# Side-chain choices in a minibinder against a Rhodobacterales decarboxylase

A binder at this site had to cover hydrophobic side chains on neighboring helices while accommodating the acidic, basic and neutral polar groups among them. The target was 2-oxo-4-hydroxy-4-carboxy-5-ureidoimidazoline decarboxylase from Rhodobacterales, and the binder had 72 residues.

Target sequence: MPYREQPPLSIAALNAASPEDAVAMLAPVVERSPWLARRLAGARPFADAAQLAALLRRTIMALSRDERLLLLRAHPELAPATPETMTAASQGEQGRLGLAHPSPAIAGRLSALNRQYSERFGYPFIIALHAMQDLDAVLAQFEGRLRNDPVEEMVQALSNVVSVATARLARMTGGAAIGEAV

Starting binder: ENIAEILMKSFKKLMKFVKKSKDKKKIKAKFKKLRDKLKEALKDKNLKMDIKVFIELMLVVLEKLEEKVAAQ

Co-folded model of the target and the binder:
């Protein structure tokens, strides 16, 4: 069966694409952040996927506070009430752990955690789900991170954003790898 | 044993010290000590990428915080 949900990304094709097409090719990598995809496209050409991944990491690390918040707020919460509104990448990532259609008990618990987290930090809880073994581990991290001070939590959240984007890029450039790309 | 957790504890201790102390020399020395610990941790080529990114982000935050404290 051909790929569904994740478009492949050829570095050669990316380098040769029009500016508009390059942004569209990069958009799945950086959750609902076309401004960031545009910034990455503007740094073409790339020698390989590793160079693009390194630029992605450096670019996120160099963001201003307002840009960091813009990036973080673009991400969906866990187990959102309307999972079909997520990007295809987010639907796949949450679906692996059953978070697209959780039990009512889990949905209620996550709804309460999501509300508390958003009220405290001003952006949704972000965790690199591809790196998590199971839902219990996710919930433990959620509850633990809710108690972090705001500076510590911003570092945690951005670290997870980099992990998510890097894993998406790895899947798109090397095929549908099940294991860790990093 | 998680190196990221150990380093975050050191960061929290520094933050408490900076809030209580007016000794600029001691403050500067403690920033340097933590910065050096973070850089030393990054020398481990076997770090998982998520841990490496976390430590690199701590360095960015630490440098910006040091700039703010020095400007006071």
């Amino acid at each position: 069966m051909p790929y569904r949900e994740q478009p492949p990304l050829s570095i050669a094709a990316l380098n040769a694409a029009s500016p508009e097409d390059a942004v569209a090719m990069l958009a799945p990598v950086v959750e609902r952040s076309p401004w960031l995809a545009r910034r990455l496209a503007g740094a073409r050409p790339f020698a390989d996927a590793a160079q693009l991944a390194a630029l992605l990491r450096r670019t996120i690390m160099a963001l201003s506070r307002d840009e960091r918040l813009l990036l973080l707020r673009a991400h969906p919460e866990l187990a959102p009430a309307t999972p079909e509104t997520m990007t295809a990448a987010s639907q796949g990532e949450q679906g692996r752990l059953g978070l697209a259609h959780p039990s009512p008990a889990i949905a209620g618990r996550l709804s309460a955690l999501n509300r508390q987290y958003s009220e405290r930090f001003g952006y949704p809880f972000i965790i690199a789900l591809h790196a998590m073994q199971d839902l219990d581990a996710v919930l433990a991290q959620f509850e633990g991170r809710l108690r972090n001070d705001p500076v510590e939590e911003m570092v945690q959240a951005l670290s997870n954003v980099v992990s998510v984007a890097t894993a998406r890029l790895a899947r798109m450039t090397g095929g549908a790898a099940i294991g860790e790309a990093v | 044993e998680n190196i990221a957790e150990i380093l975050m504890k050191s960061f929290k201790k520094l933050m408490k010290f900076v809030k209580k102390s007016k000794d600029k020399k001691k403050i500067k020395a403690k920033f340097k000590k933590l910065r050096d610990k973070l850089k030393e941790a990054l020398k481990d080529k076997n770090l998982k990428m998520d841990i490496k990114v976390f430590i690199e982000l701590m360095l960015v935050v630490l440098e910006k915080l040091e700039e703010k404290v020095a400007a006071q």

All structures and binding effects here came from computation rather than measurement. Each variant was compared with its parent, the best design up to that point.

## 1. F to K at position 54

Changing F to K at position 54, in binder helix 3, made the design rank far better, and the variant became the parent. The starting binder had no reliable placement, whereas K54 hydrogen-bonded to target Q156 and lay against S159. This polar patch probably suited a flexible hydrogen-bond donor better than an aromatic ring.

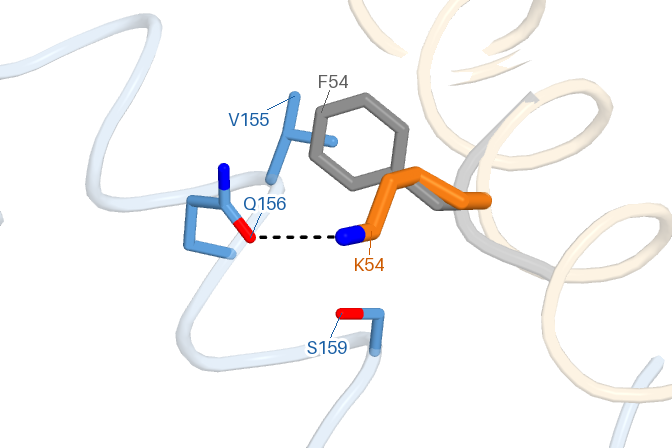
F to K at position 54, with the old side chain in gray, the new one in orange, and target V155, Q156 and S159 in blue. Only one of the repeated predictions is pictured each time, with dashes for its possible hydrogen bonds; a bond that most other predictions lack is treated as absent in the text.

## 2. K to N at position 19

K to N at position 19, in helix 1, left the ranking essentially unchanged, so the parent stayed. Lysine had formed a salt bridge with target D149, which the shorter, neutral asparagine only grazed. Binder V53 also lost contact with target R57. Neither interaction appeared essential.

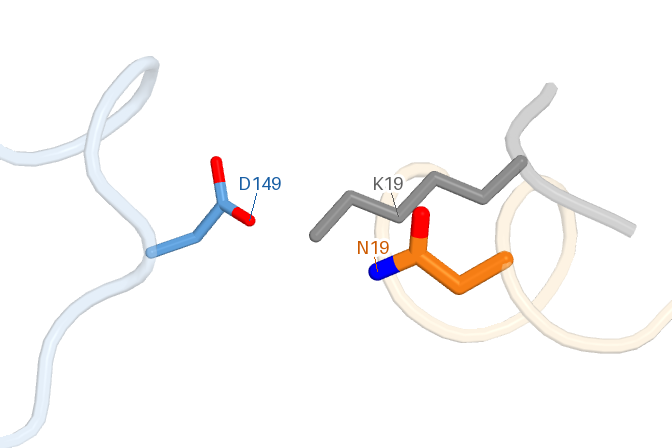
K to N at position 19, beside target D149.

## 3. K to E at position 68

The variant with K to E at position 68 ranked better and was carried forward. Neither side chain at this helix 3 position made a persistent target contact, and binder V53 lost its contact with target R57, so the contacts did not explain the gain. One possibility was a better long-range charge match with the site's arginines.

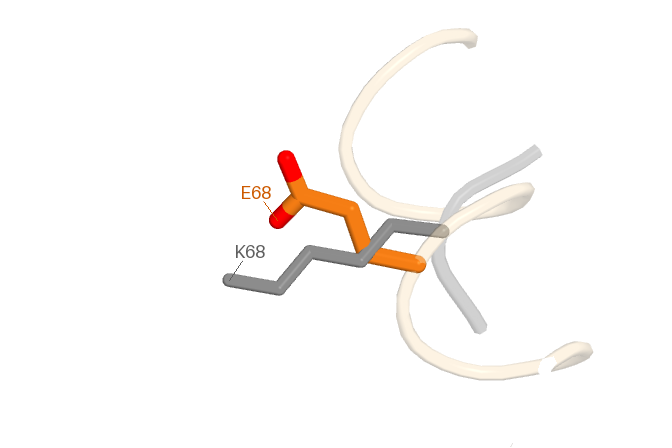
K to E at position 68, with no target residue near enough to be drawn.

## 4. F to I at position 11

With F to I at position 11, the binder was predicted to bind more weakly, and phenylalanine was retained. Its ring had reached from helix 1 to target V151 and E152, while isoleucine only brushed V151. Binder M15 also lost contact with V151, and binder K54 lost its hydrogen bond to target Q156. The smaller, branched residue may have loosened the fit of both helices.

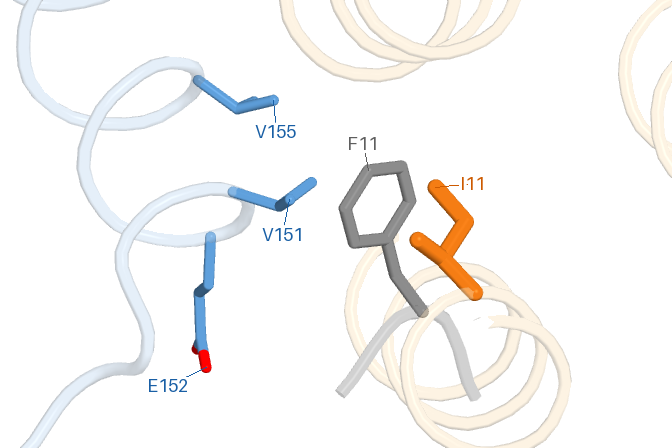
F to I at position 11, with target V151, E152 and V155.

## 5. M to Y at position 8

M to Y at position 8, also in helix 1, ranked far worse and was dropped. Methionine had rested on target E152 and V155; tyrosine met Q156 instead. Binder F11 and V53 gained contacts, but binder K64 came close to the similarly charged target R68. The rigid ring probably could not fit where methionine had, shifting the interface.

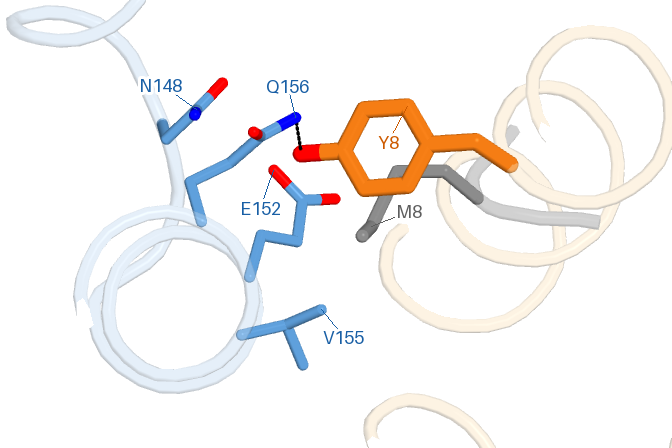
M to Y at position 8, with target N148, E152, V155 and Q156.

## 6. K to R at position 52

Exchanging K to R at position 52 made no appreciable difference to the ranking, and lysine remained. Neither residue engaged the target consistently from this part of helix 3. Since the positive charge was also preserved, the target presumably encountered much the same surface.

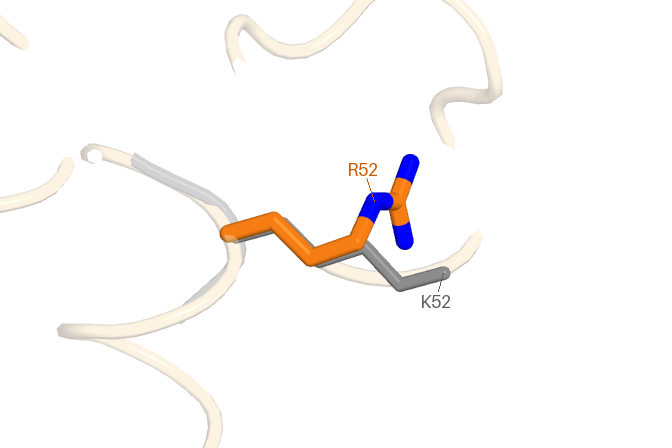
K to R at position 52, with no target residue within drawing range.

## 7. M to W at position 49

Predicted binding weakened with M to W at position 49, so the parent was kept. The helix 3 methionine had lain against target R57, whereas tryptophan contacted V162, T166 and E180. Binder E56 gained a salt bridge to target R57. These new interactions apparently did not repay the cost of accommodating the bulky indole.

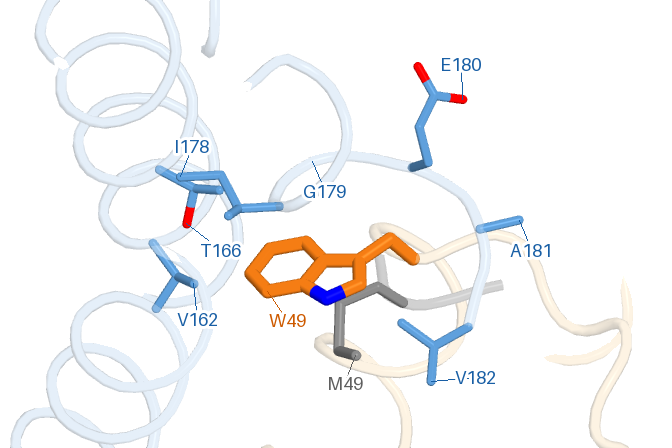
M to W at position 49, with target residues including V162, T166 and E180.

## 8. K to W at position 54

K to W at position 54 ranked far worse and was set aside. Tryptophan traded the hydrogen bond to target Q156 for contact with V155. Binder V61 gained contact with target V151, but binder M8 and M15 lost theirs with V155 and V151, respectively. Together with the starting phenylalanine, this suggested that a large aromatic here disturbed how the helices sat.

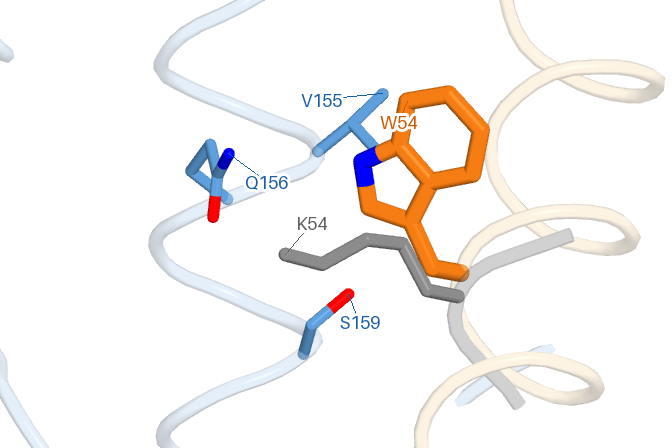
K to W at position 54, with target V155, Q156 and S159.

## 9. V to F at position 60

The mutation V to F at position 60 gave a variant predicted to bind much more weakly, and it was not kept. The helix 3 valine had only skimmed target M61 and R68, while phenylalanine pressed against M61 and A62. There was probably too little room for a ring, despite valine's light contact.

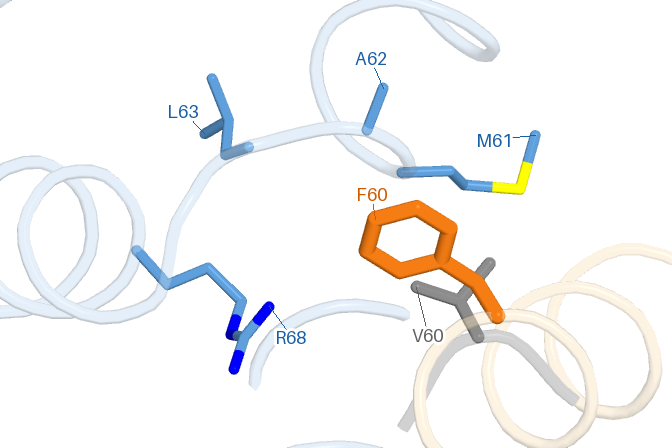
V to F at position 60, with target M61, A62, L63 and R68.

## 10. V to R at position 53

V to R at position 53, in helix 3, ranked far worse, leaving the parent in place. Valine had sat against target V162; with arginine, the binder could no longer be placed reliably. A long, positive side chain was likely a poor match for a hydrophobic spot near target R57.

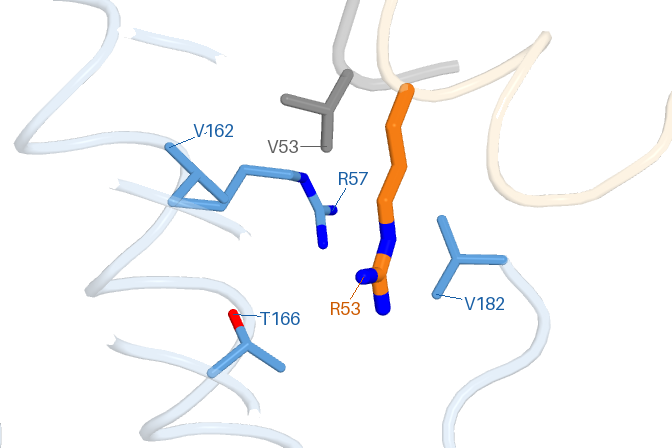
V to R at position 53, with target R57, V162, T166 and V182.

## 11. K to E at position 64

With K to E at position 64, the variant was predicted to bind more tightly and became the parent. Lysine had found no lasting target partner, but glutamate formed a salt bridge from helix 3 to target R68. Binder V61 also gained contact with target V151. Complementing the arginine's charge was the likely source of the gain.

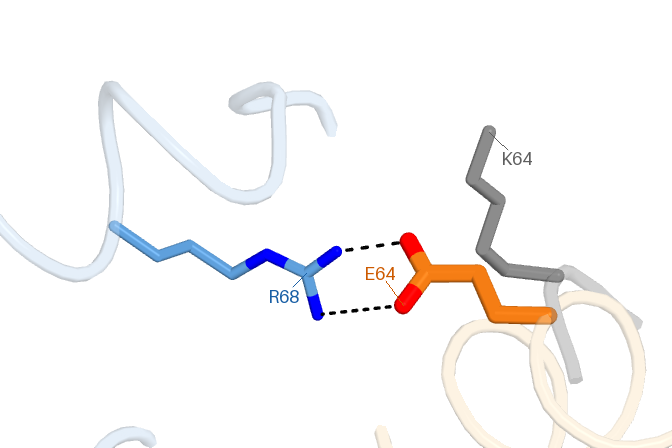
K to E at position 64, beside target R68.

## 12. M to I at position 58

M to I at position 58, in helix 3, ranked about level with the parent and was not adopted. Methionine had covered target V155, which isoleucine scarcely reached. Binder L57 picked up that contact, perhaps compensating. Binder M15 and K19 lost their interactions with target D149, and binder L65 lost contact with target V151, at little apparent net cost.

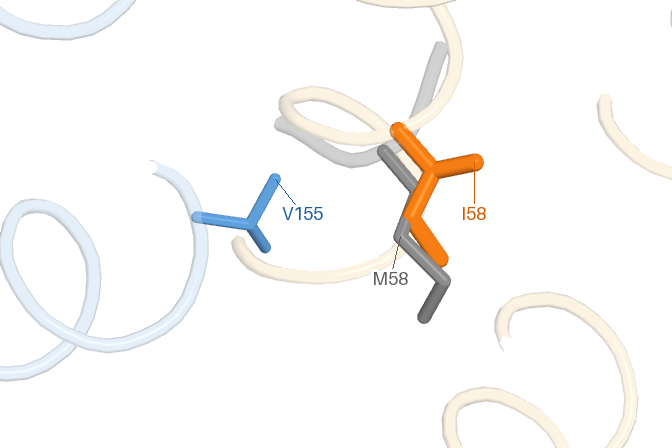
M to I at position 58, beside target V155.

## 13. L to Y at position 57

The variant carrying L to Y at position 57 ranked far worse and was discarded. The helix 3 leucine had nestled among target M61, L158 and S159. Tyrosine hydrogen-bonded to the backbone of target I60 and M61 and contacted both residues, along with L158 and V162. Binder V53 gained contact with target S159, while binder L65 lost target V151. Despite its new interactions, the longer side chain may have displaced the helix.

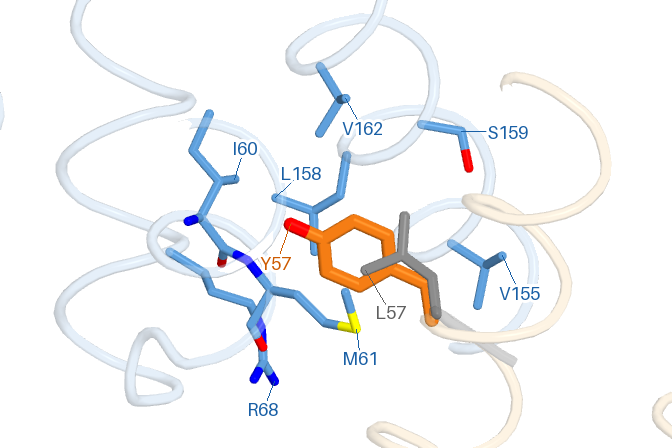
L to Y at position 57, with target residues including I60, M61, L158, S159 and V162.

## 14. V to T at position 53

Predicted binding held roughly steady with V to T at position 53, and valine stayed. Threonine kept the contact with target V162 but lost the one with M61, and binder V61 parted from target V151. Unlike arginine, threonine preserved valine's compact, branched shape and added no charge, which probably made it tolerable.

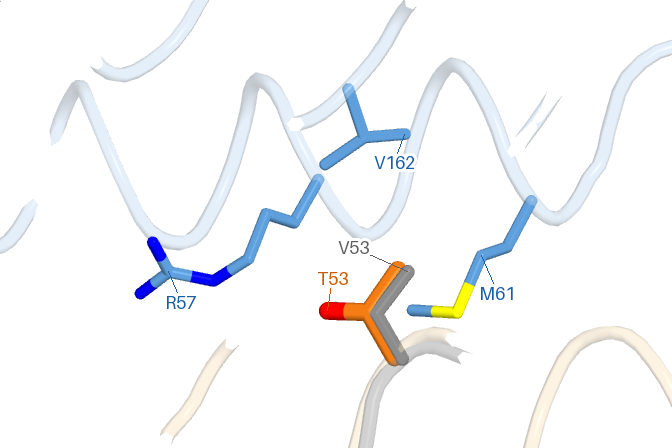
V to T at position 53, with target R57, M61 and V162.

## 15. L to D at position 57

L to D at position 57 ranked far worse, so leucine was retained. Its contacts with target M61, L158 and S159 gave way to a model with no dependable binding arrangement. Burying a carboxylate in this largely nonpolar patch was probably costly. With the tyrosine result, this implied that both shape and hydrophobicity mattered.

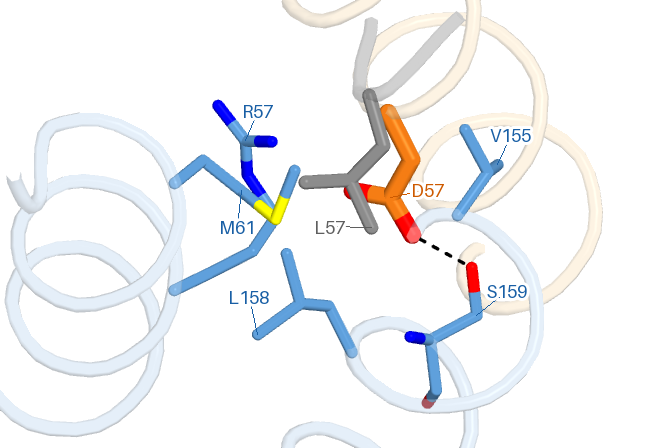
L to D at position 57, with target residues including M61, L158 and S159.

## 16. V to L at position 61

V to L at position 61, in helix 3, ranked better and was kept. Leucine preserved valine's contacts with target V151 and V155 and also reached M154, although binder L65 lost contact with V151. The extra carbon seemed to fill available hydrophobic space without crowding it.

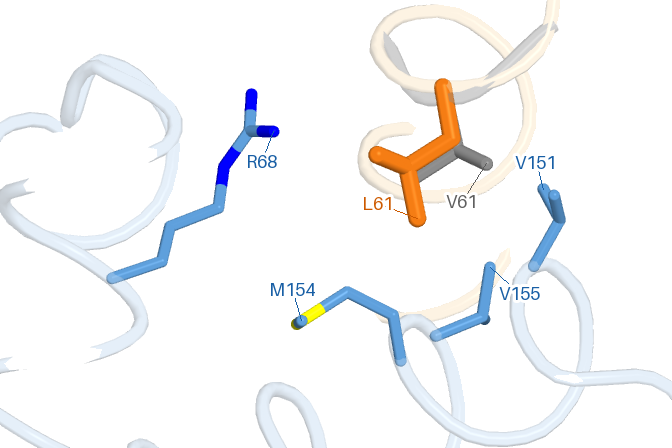
V to L at position 61, with target R68, V151, M154 and V155.

## The resulting design

The best design overall was variant 16, which ranked far better than the start and had a confidently predicted interface. It combined F to K at position 54, V to L at position 61, and K to E at positions 64 and 68.

Final binder: ENIAEILMKSFKKLMKFVKKSKDKKKIKAKFKKLRDKLKEALKDKNLKMDIKVKIELMLVLLEELEEEVAAQ

In this model, binder E64 formed salt bridges with target R65 and R68. Binder E68, which had lacked a steady partner when introduced, also paired with target R65.

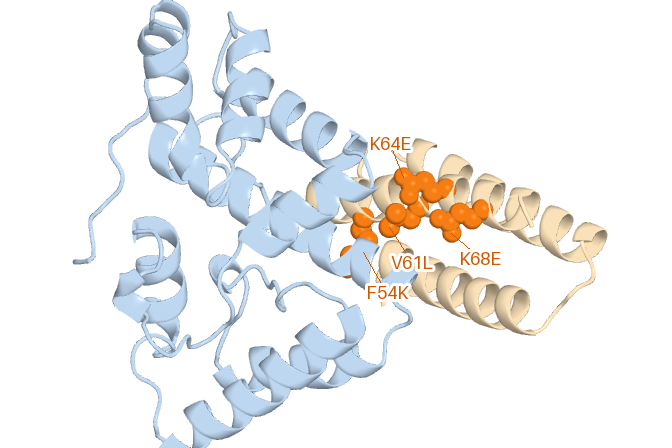
The whole final complex, with the target in pale blue, the binder in pale orange, and side chains differing from the start as orange spheres.

## What this target wanted from a binder

The predictions favored an aliphatic center on helix 3: leucine at 57 against target M61, L158 and S159, leucine at 61 against V151, M154 and V155, and compact valine or threonine at 53 beside V162. Position 58 accepted methionine or isoleucine. On helix 1, they preferred flexible M8 and aromatic F11 over the alternatives tried.

Around that center, they favored lysine at 54 for target Q156, and glutamates at 64 and 68 facing target R65 and R68. Binder K12 bonded to target N148 and E152 but was never varied, while the salt bridge from binder K19 appeared dispensable.

The predictions disfavored aromatic rings at binder positions 8, 49, 54, 57 and 60, arginine at 53 and aspartate at 57. Added contacts alone were a poor guide to predicted affinity, which appeared to depend more on matching each side chain's size and charge to its surroundings.